# Antibody Fv variants against a DUF433 domain-containing protein

Target, a DUF433 domain-containing protein: MKNQQLLERIVLNPKVLAGKPTIKGTRLSVEYILNLLGHGASFTEIIEEYEGLTSEDIQACILFASKSLSNTTFMPLLVENT

Starting Fv, numbered sequentially along each chain: VH: QVQLQESGPGLVKPSQTLSLTCSFSGFSPKKSRIGIGWIRQPSGKGLEWLAHIDAFSIESYNPSLKSRLTISKDTSKNQVSLKITSVTAADTAVYFCAHVNWQKLYFDYWGQGTLVTVSS VL: DIQMTQSTSSLSASVGDRVTITCRASQSIGDNLNWYQQKPGKAVKLLIYYADELQSGVPSRFSGSGSGTDYTLTISSLQQEDFATYFCQQMDIYSSTFGQGTKLEIK

Predicted complex (target, then binder):
Amino acid sequence: MKNQQLLERIVLNPKVLAGKPTIKGTRLSVEYILNLLGHGASFTEIIEEYEGLTSEDIQACILFASKSLSNTTFMPLLVENT
Amino acid sequence: QVQLQESGPGLVKPSQTLSLTCSFSGFSPKKSRIGIGWIRQPSGKGLEWLAHIDAFSIESYNPSLKSRLTISKDTSKNQVSLKITSVTAADTAVYFCAHVNWQKLYFDYWGQGTLVTVSS
Amino acid sequence: DIQMTQSTSSLSASVGDRVTITCRASQSIGDNLNWYQQKPGKAVKLLIYYADELQSGVPSRFSGSGSGTDYTLTISSLQQEDFATYFCQQMDIYSSTFGQGTKLEIK
């Protein structure tokens, strides 16, 4: 599956959640989905909770975040030298 | 159908911990994970959101009150609890619990509320 | 840290009147705006979500409008049962903020 096809699942509409990135056709933000994953939710658990959501939608959230990081400079808070 | 009911002590002395419980029922059997929020209303005043706990037990708190609040969920009893430490007269209010629709971001079902008075 | 302001604390109106209640957000919230009705002795009721979508079971005389920072709730022909307090709200996964409320009183 091409990365561009996955990224097309993510939309920015100024009227929906004030333009936060969301999964197309929903009001589930990329931020929310990534927060669930970071707290240990599985793809299966998320898909079961939100009817109509697919694994490709969750993959798109992860890919969107990856692309966003590649375009952003962060100040390091902690650097491990060992 | 869907029912939420708050229970609390009615009267609490200053500096003590206020404990509230939300009991809920009547949700669809396929909805195994229920998100709950807590809102309060001092007499003659507006609504103030306190905290919510989502379907995956992720907790969120009102920043101005966060150091005093603890929300927890007991799924085996269909209950969500809220604790507020070090209470003062400013914590006198009607306390509501409400169901959170996370997909649409609103409170669709509310309890009737329980009055808590903080008084010596 | 979004503040919701309802500048009018109370309104008086007669049955049959068109009533408009306003709400302002401290920053743009798009259509992330809900309206609630509170009557004494009754559970709080969701009326409008997404700024302008009518919740199931809510009479069609209620409508919402607005975007960005300025929002309105309109009752096209006020009924006796519409005497209540109305709250706007914005909500996200981390927090929620209510307006101060507007009490609608019948003359």

Every structure and shift in binding described here is computed, with none measured.

## Light G30->S and light Y50->R

Light G30 in CDR-L1 grazes target P14, K15 and A18, while light Y50 in CDR-L2 rests against target R27. Taken together, the changes appear to disfavor predicted binding, and the starting design remains the incumbent.

No reliable pose emerges, so contacts cannot explain the result. An arginine beside target R27 could repel it, but neither change is isolated.

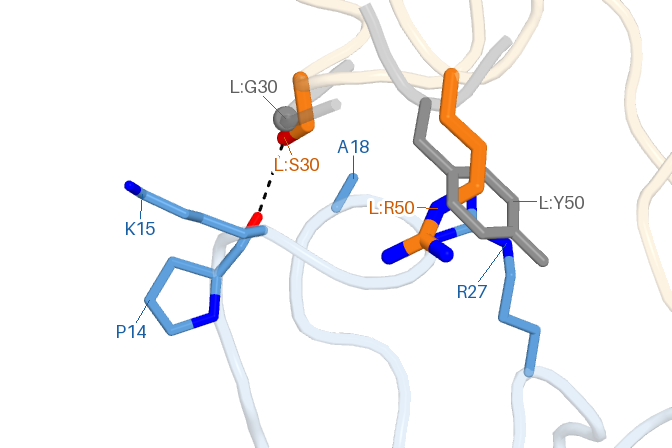
Light G30->S and Y50->R near target P14, K15, A18 and R27, with old side chains gray, new ones orange and target residues blue. The close-ups each come from a single predicted structure, whose polar contacts are dashed; a bond that most other predictions lack is treated as absent in the text.

## Light I93->Q

Light I93 in CDR-L3 lies against target Y32. The bottom line on I93->Q is improved predicted binding, and this variant becomes the incumbent.

Glutamine keeps that contact and adds a hydrogen bond to the backbone of target R27. Neighboring light Y94 gains packing with target Y32 and a hydrogen bond to target N35. The amide probably helps by satisfying a backbone group that isoleucine cannot.

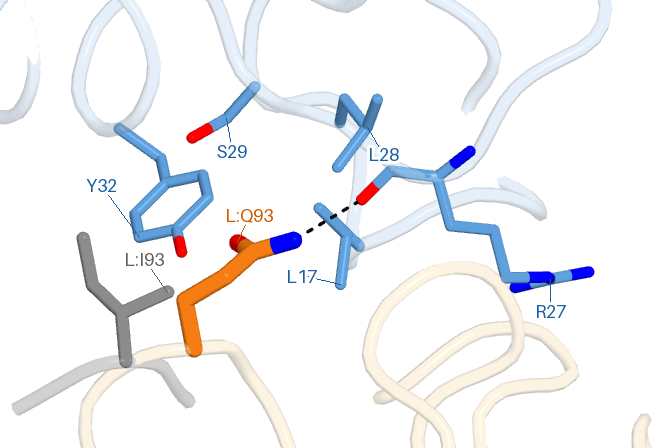
Light I93->Q with target R27, L28, S29 and Y32.

## Heavy I58->L

Consider heavy I58->L in CDR-H2, where isoleucine meets target L36 and H39. It tends to leave modelled binding alone, so the incumbent stands.

Leucine touches the same two residues, suggesting that this helical surface accepts either branching pattern.

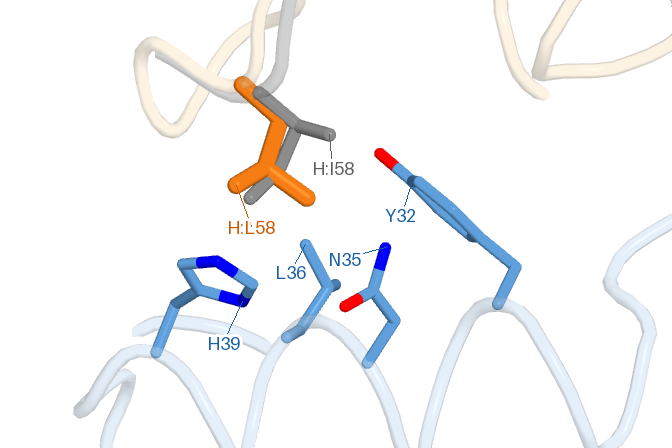
Heavy I58->L with target N35, L36 and H39.

## Heavy D54->W and light D31->W

Heavy D54 in CDR-H2 touches and hydrogen-bonds to target Y32. Light D31 in CDR-L1 lies against target K15, bonds with it backbone to backbone, and forms a salt bridge with target R27. The pair is expected to leave the Fv binding far less tightly and is dropped.

The complex cannot be modelled with confidence. Two bulky indoles plausibly crowd sites suited to small polar groups, though their shares are unknown.

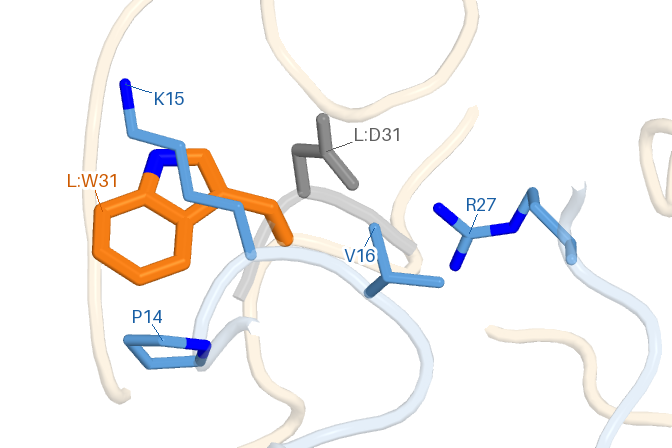
Light D31->W with target P14, K15, V16 and R27.

## Heavy I58->K and light Y94->N

Heavy I58 covers target L36 and H39. Light Y94 in CDR-L3 lies along target E31 and Y32 and hydrogen-bonds to target N35. Assessed against the target, this variant shows a predicted loss in affinity and is set aside.

The lysine only brushes target Y32, and the asparagine target K20. Lost packing along the helix is a likely cost, even though heavy L105 gains contact with target R27.

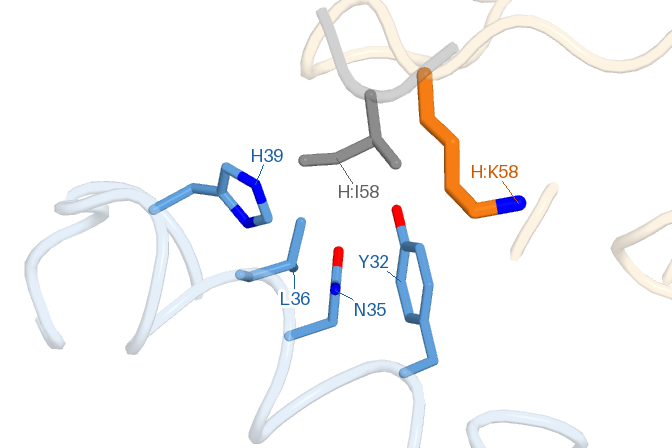
Heavy I58->K with target Y32, L36 and H39.

## Heavy D54->V and heavy A55->K

In CDR-H2, heavy D54 hydrogen-bonds to target Y32 and heavy A55 abuts target E49. Introduced into the incumbent, the changes produce a computed loss in binding and are not kept.

Valine hardly reaches target Y32, and lysine touches target E49 without forming a salt bridge. Heavy F56 loses target I46 and Y50, and heavy R33 its bridge to target E45, suggesting that the loop sits less snugly.

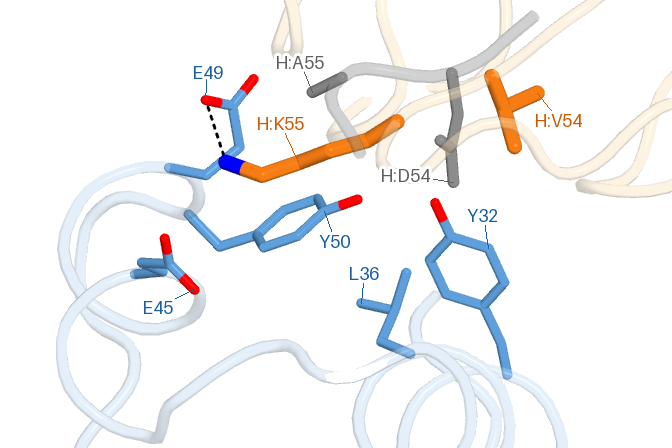
Heavy D54->V and A55->K with target Y32, E45, E49 and Y50.

## Light N32->W and light Y94->W

Light N32 in CDR-L1 hydrogen-bonds to target R27 and the backbone of target L17, while light Y94 engages target E31, Y32 and N35. Taken as a pair, the changes appear to disfavor modelled binding, and the incumbent holds.

Light W32 contacts target V16, L17 and R27 but makes neither hydrogen bond, and light D31 loses its packing with target K15. Light W94 keeps tyrosine's neighbors, now bonding to target E31. Added bulk may not repay the lost polar contacts.

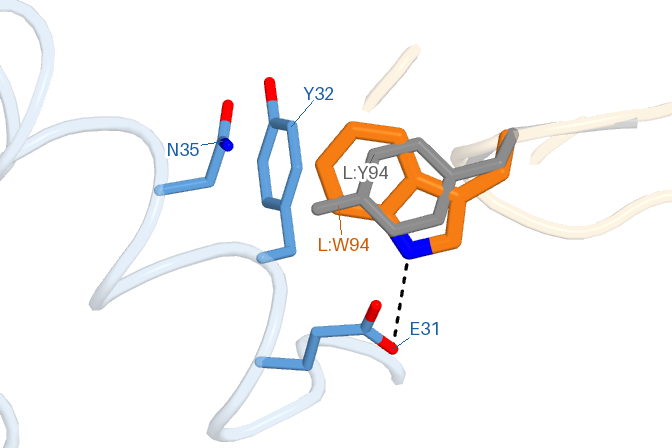
Light Y94->W with target E31, Y32 and N35.

## Heavy S32->K and heavy A55->P

Heavy S32 in CDR-H1 only skims target E49, which heavy A55 leans against. The bottom line on this pair is improved computed binding, and both changes are carried forward.

Lysine forms a salt bridge with target E48, and heavy R33 trades its bridge with target E45 for one with E48. Proline retains alanine's contact. Extra positive charge probably suits this acidic helix, and proline may stiffen CDR-H2, but neither can be credited separately.

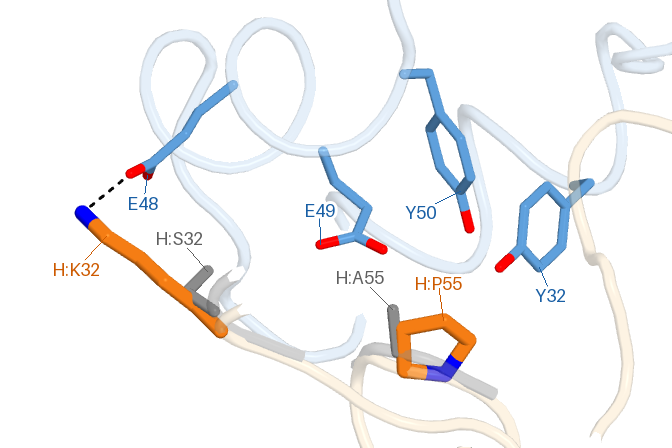
Heavy S32->K and A55->P with target E48, E49 and Y50.

## Heavy F56->W and light D31->N

Heavy F56 in CDR-H2 nestles among target L36, A41, E45, I46, E49 and Y50, while light D31 holds target K15 and R27. Considered together, the changes tend to worsen predicted binding greatly, so the incumbent stays.

Tryptophan reaches the same residues. Asparagine keeps target K15 but reduces the salt bridge with target R27 to a hydrogen bond. Heavy R33 leaves target E48 and E49 for E45, and light Y94 loses target Y32. Lost charge, displacement by the larger ring, or both could be responsible.

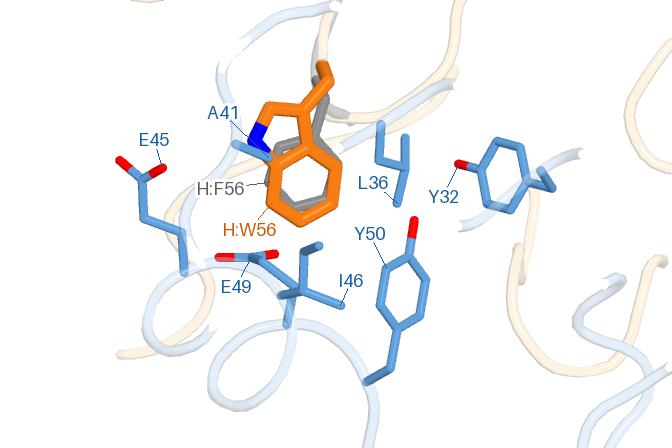
Heavy F56->W with target L36, A41, E45, I46, E49 and Y50.

## Heavy K31->E and light Q93->H

Heavy K31 in CDR-H1 has only glancing contact with target E49. Light Q93 bonds to the backbone of target R27 and touches target Y32. By prediction, the pair probably leaves the Fv binding less tightly, and it is discarded.

Glutamate finds no stable partner, and histidine meets target L28 and Y32 without the backbone bond. Heavy K32 loses its bridge to target E48, and heavy R33 swaps target E49 for E45. Repulsion from the acidic helix and the missing hydrogen bond are both plausible causes.

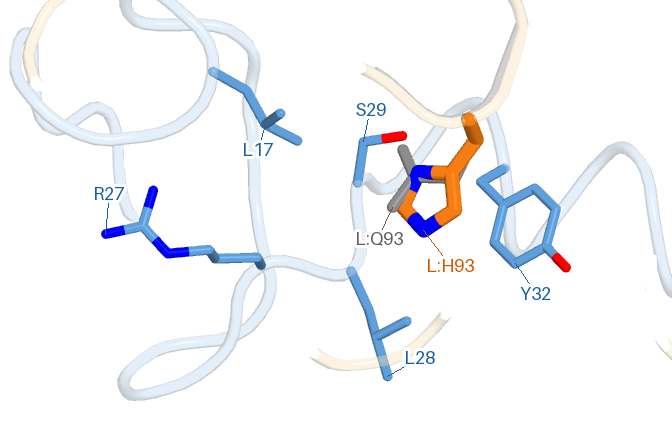
Light Q93->H with target R27, L28, S29 and Y32.

## Heavy S57->G and heavy W102->I

Heavy S57 in CDR-H2 makes no lasting target contact. Heavy W102 in CDR-H3 sits against target Y32 and Y50, hydrogen-bonding to the former. Set against the target, this variant shows a predicted gain in affinity and becomes the incumbent.

Isoleucine touches both tyrosines without the hydrogen bond, and glycine remains out of contact. Heavy L105 now reaches target L17 and R27, and light Q93 adds a bond to target S29. A smaller side chain may let the loops settle closer, or glycine may ease a turn.

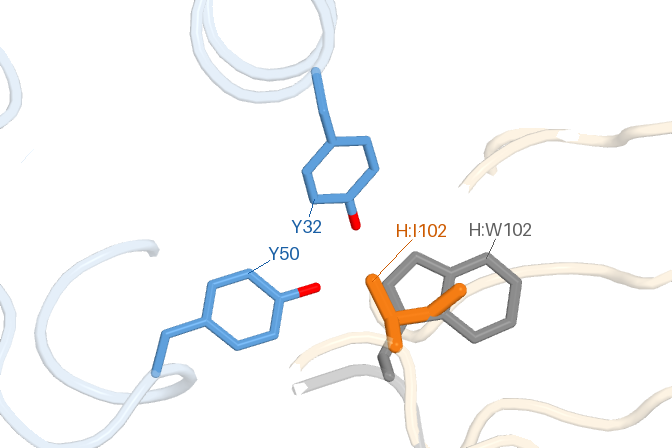
Heavy W102->I with target Y32 and Y50.

## Light Y94->Q

Light Y94 still rests on target E31 and Y32 and bonds to target N35. Introduced into the incumbent, Y94->Q produces essentially no net change in predicted binding, and tyrosine is retained.

Glutamine only grazes target E31 and N35, so the ring's contacts seem to contribute little in this setting.

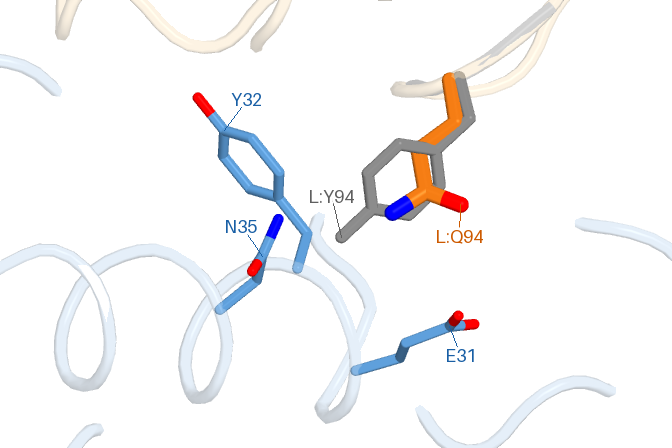
Light Y94->Q with target E31, Y32 and N35.

## Heavy L105->T and light D92->H

Heavy L105 in CDR-H3 presses against target L17 and R27, and light D92 in CDR-L3 forms a salt bridge with target K20. Taken jointly, the changes appear to disfavor computed binding, and neither is adopted.

Threonine hydrogen-bonds to target R27 but gives up leucine's packing, and histidine scarcely reaches target L17 and K20. The lost packing and charge pair likely outweigh a new contact between heavy Q103 and target L28.

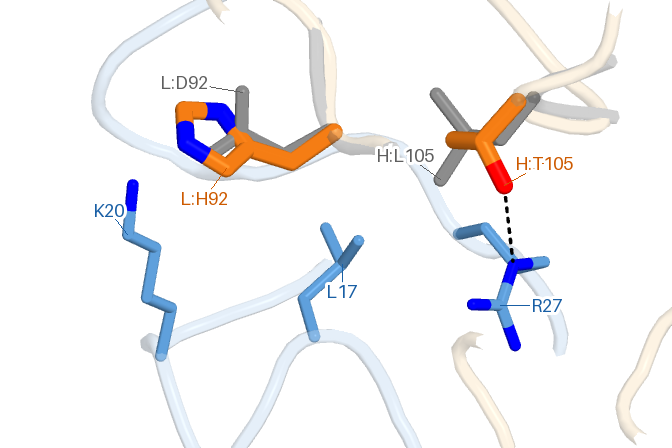
Heavy L105->T and light D92->H with target L17, K20 and R27.

## Heavy D54->A and light Q93->N

Heavy D54 hydrogen-bonds to target Y32, which light Q93 also touches while bonding to target S29 and the R27 backbone. The bottom line here is much poorer predicted binding, leaving the incumbent in place.

Asparagine preserves glutamine's contacts and adds a bond to the backbone of target S29. Alanine nearly loses touch with target Y32, and heavy I102 loses target Y50. This points toward heavy D54->A, although the pairing leaves that unproven.

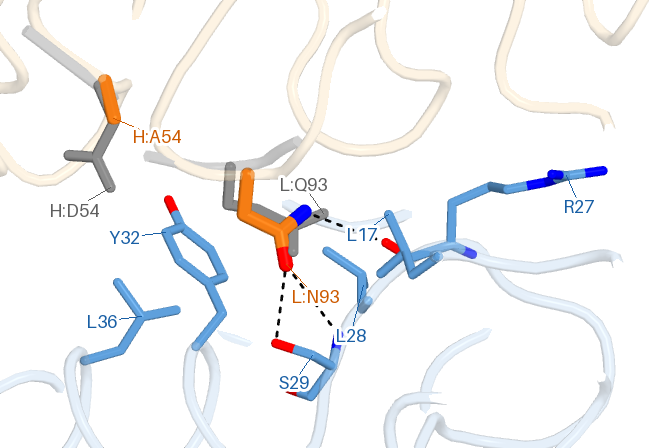
Heavy D54->A and light Q93->N with target R27, S29, Y32 and L36.

## Light G30->F

Consider light G30->F, where glycine lies at the fringe of target P14 and K15. It tends to worsen modelled binding and is not kept.

Phenylalanine contacts target K15 and V16, but light D31 loses its backbone bond and packing with target K15, and heavy L105 loses target L17. Since the serine-containing variant also falls behind, this position may need glycine's small size or backbone freedom.

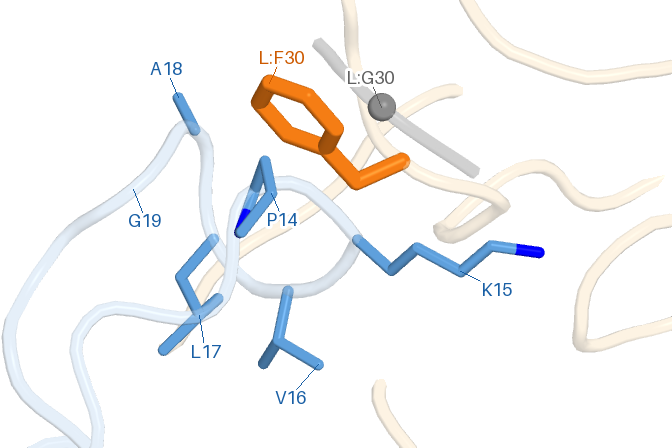
Light G30->F with target P14, K15, V16 and L17.

## The design with light I93->Q and heavy S32->K, A55->P, S57->G and W102->I

The best design carries these five changes. Its modelled interface is confident, and its predicted binding is far better than that of the starting Fv.

Final sequence: VH: QVQLQESGPGLVKPSQTLSLTCSFSGFSPKKKRIGIGWIRQPSGKGLEWLAHIDPFGIESYNPSLKSRLTISKDTSKNQVSLKITSVTAADTAVYFCAHVNIQKLYFDYWGQGTLVTVSS VL: DIQMTQSTSSLSASVGDRVTITCRASQSIGDNLNWYQQKPGKAVKLLIYYADELQSGVPSRFSGSGSGTDYTLTISSLQQEDFATYFCQQMDQYSSTFGQGTKLEIK

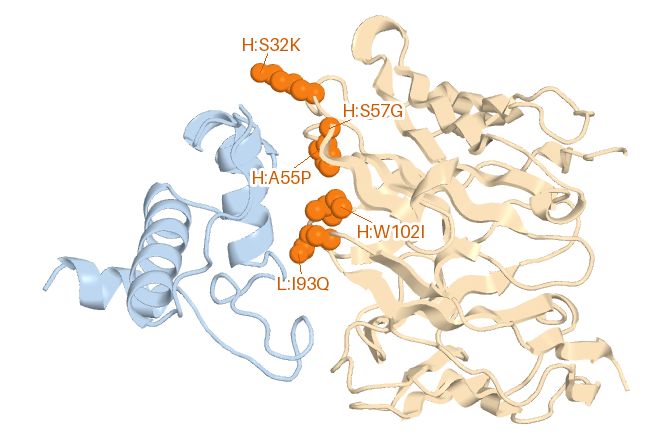
The whole final complex, with the target pale blue, the binder pale orange and side chains that differ from the start as orange spheres.

## What this target wants

The predictions favor matching charges on both chains. Basic heavy K31, K32 and R33 face target E48 and E49, while acidic light D31 and D92 pair with target R27 and K20.

They also favor moderately sized hydrophobic groups: heavy F56 against the helices, isoleucine or leucine at heavy 58, heavy I102 on target Y32 and Y50, and heavy L105 on target L17 and R27. Polar heavy D54, light N32 and light Q93 supply hydrogen bonds, with Q93 the only gain shown in isolation. Heavy P55 and G57 may help shape their loop, and light 94 accepts tyrosine or glutamine.

The predictions argue against bulk at light 30. On evidence from paired changes only, they also discourage replacing heavy D54, light D31 or light D92, placing an acid at heavy 31 or a base at heavy 58 or light 50, and fitting tryptophan into heavy 56 or light 32.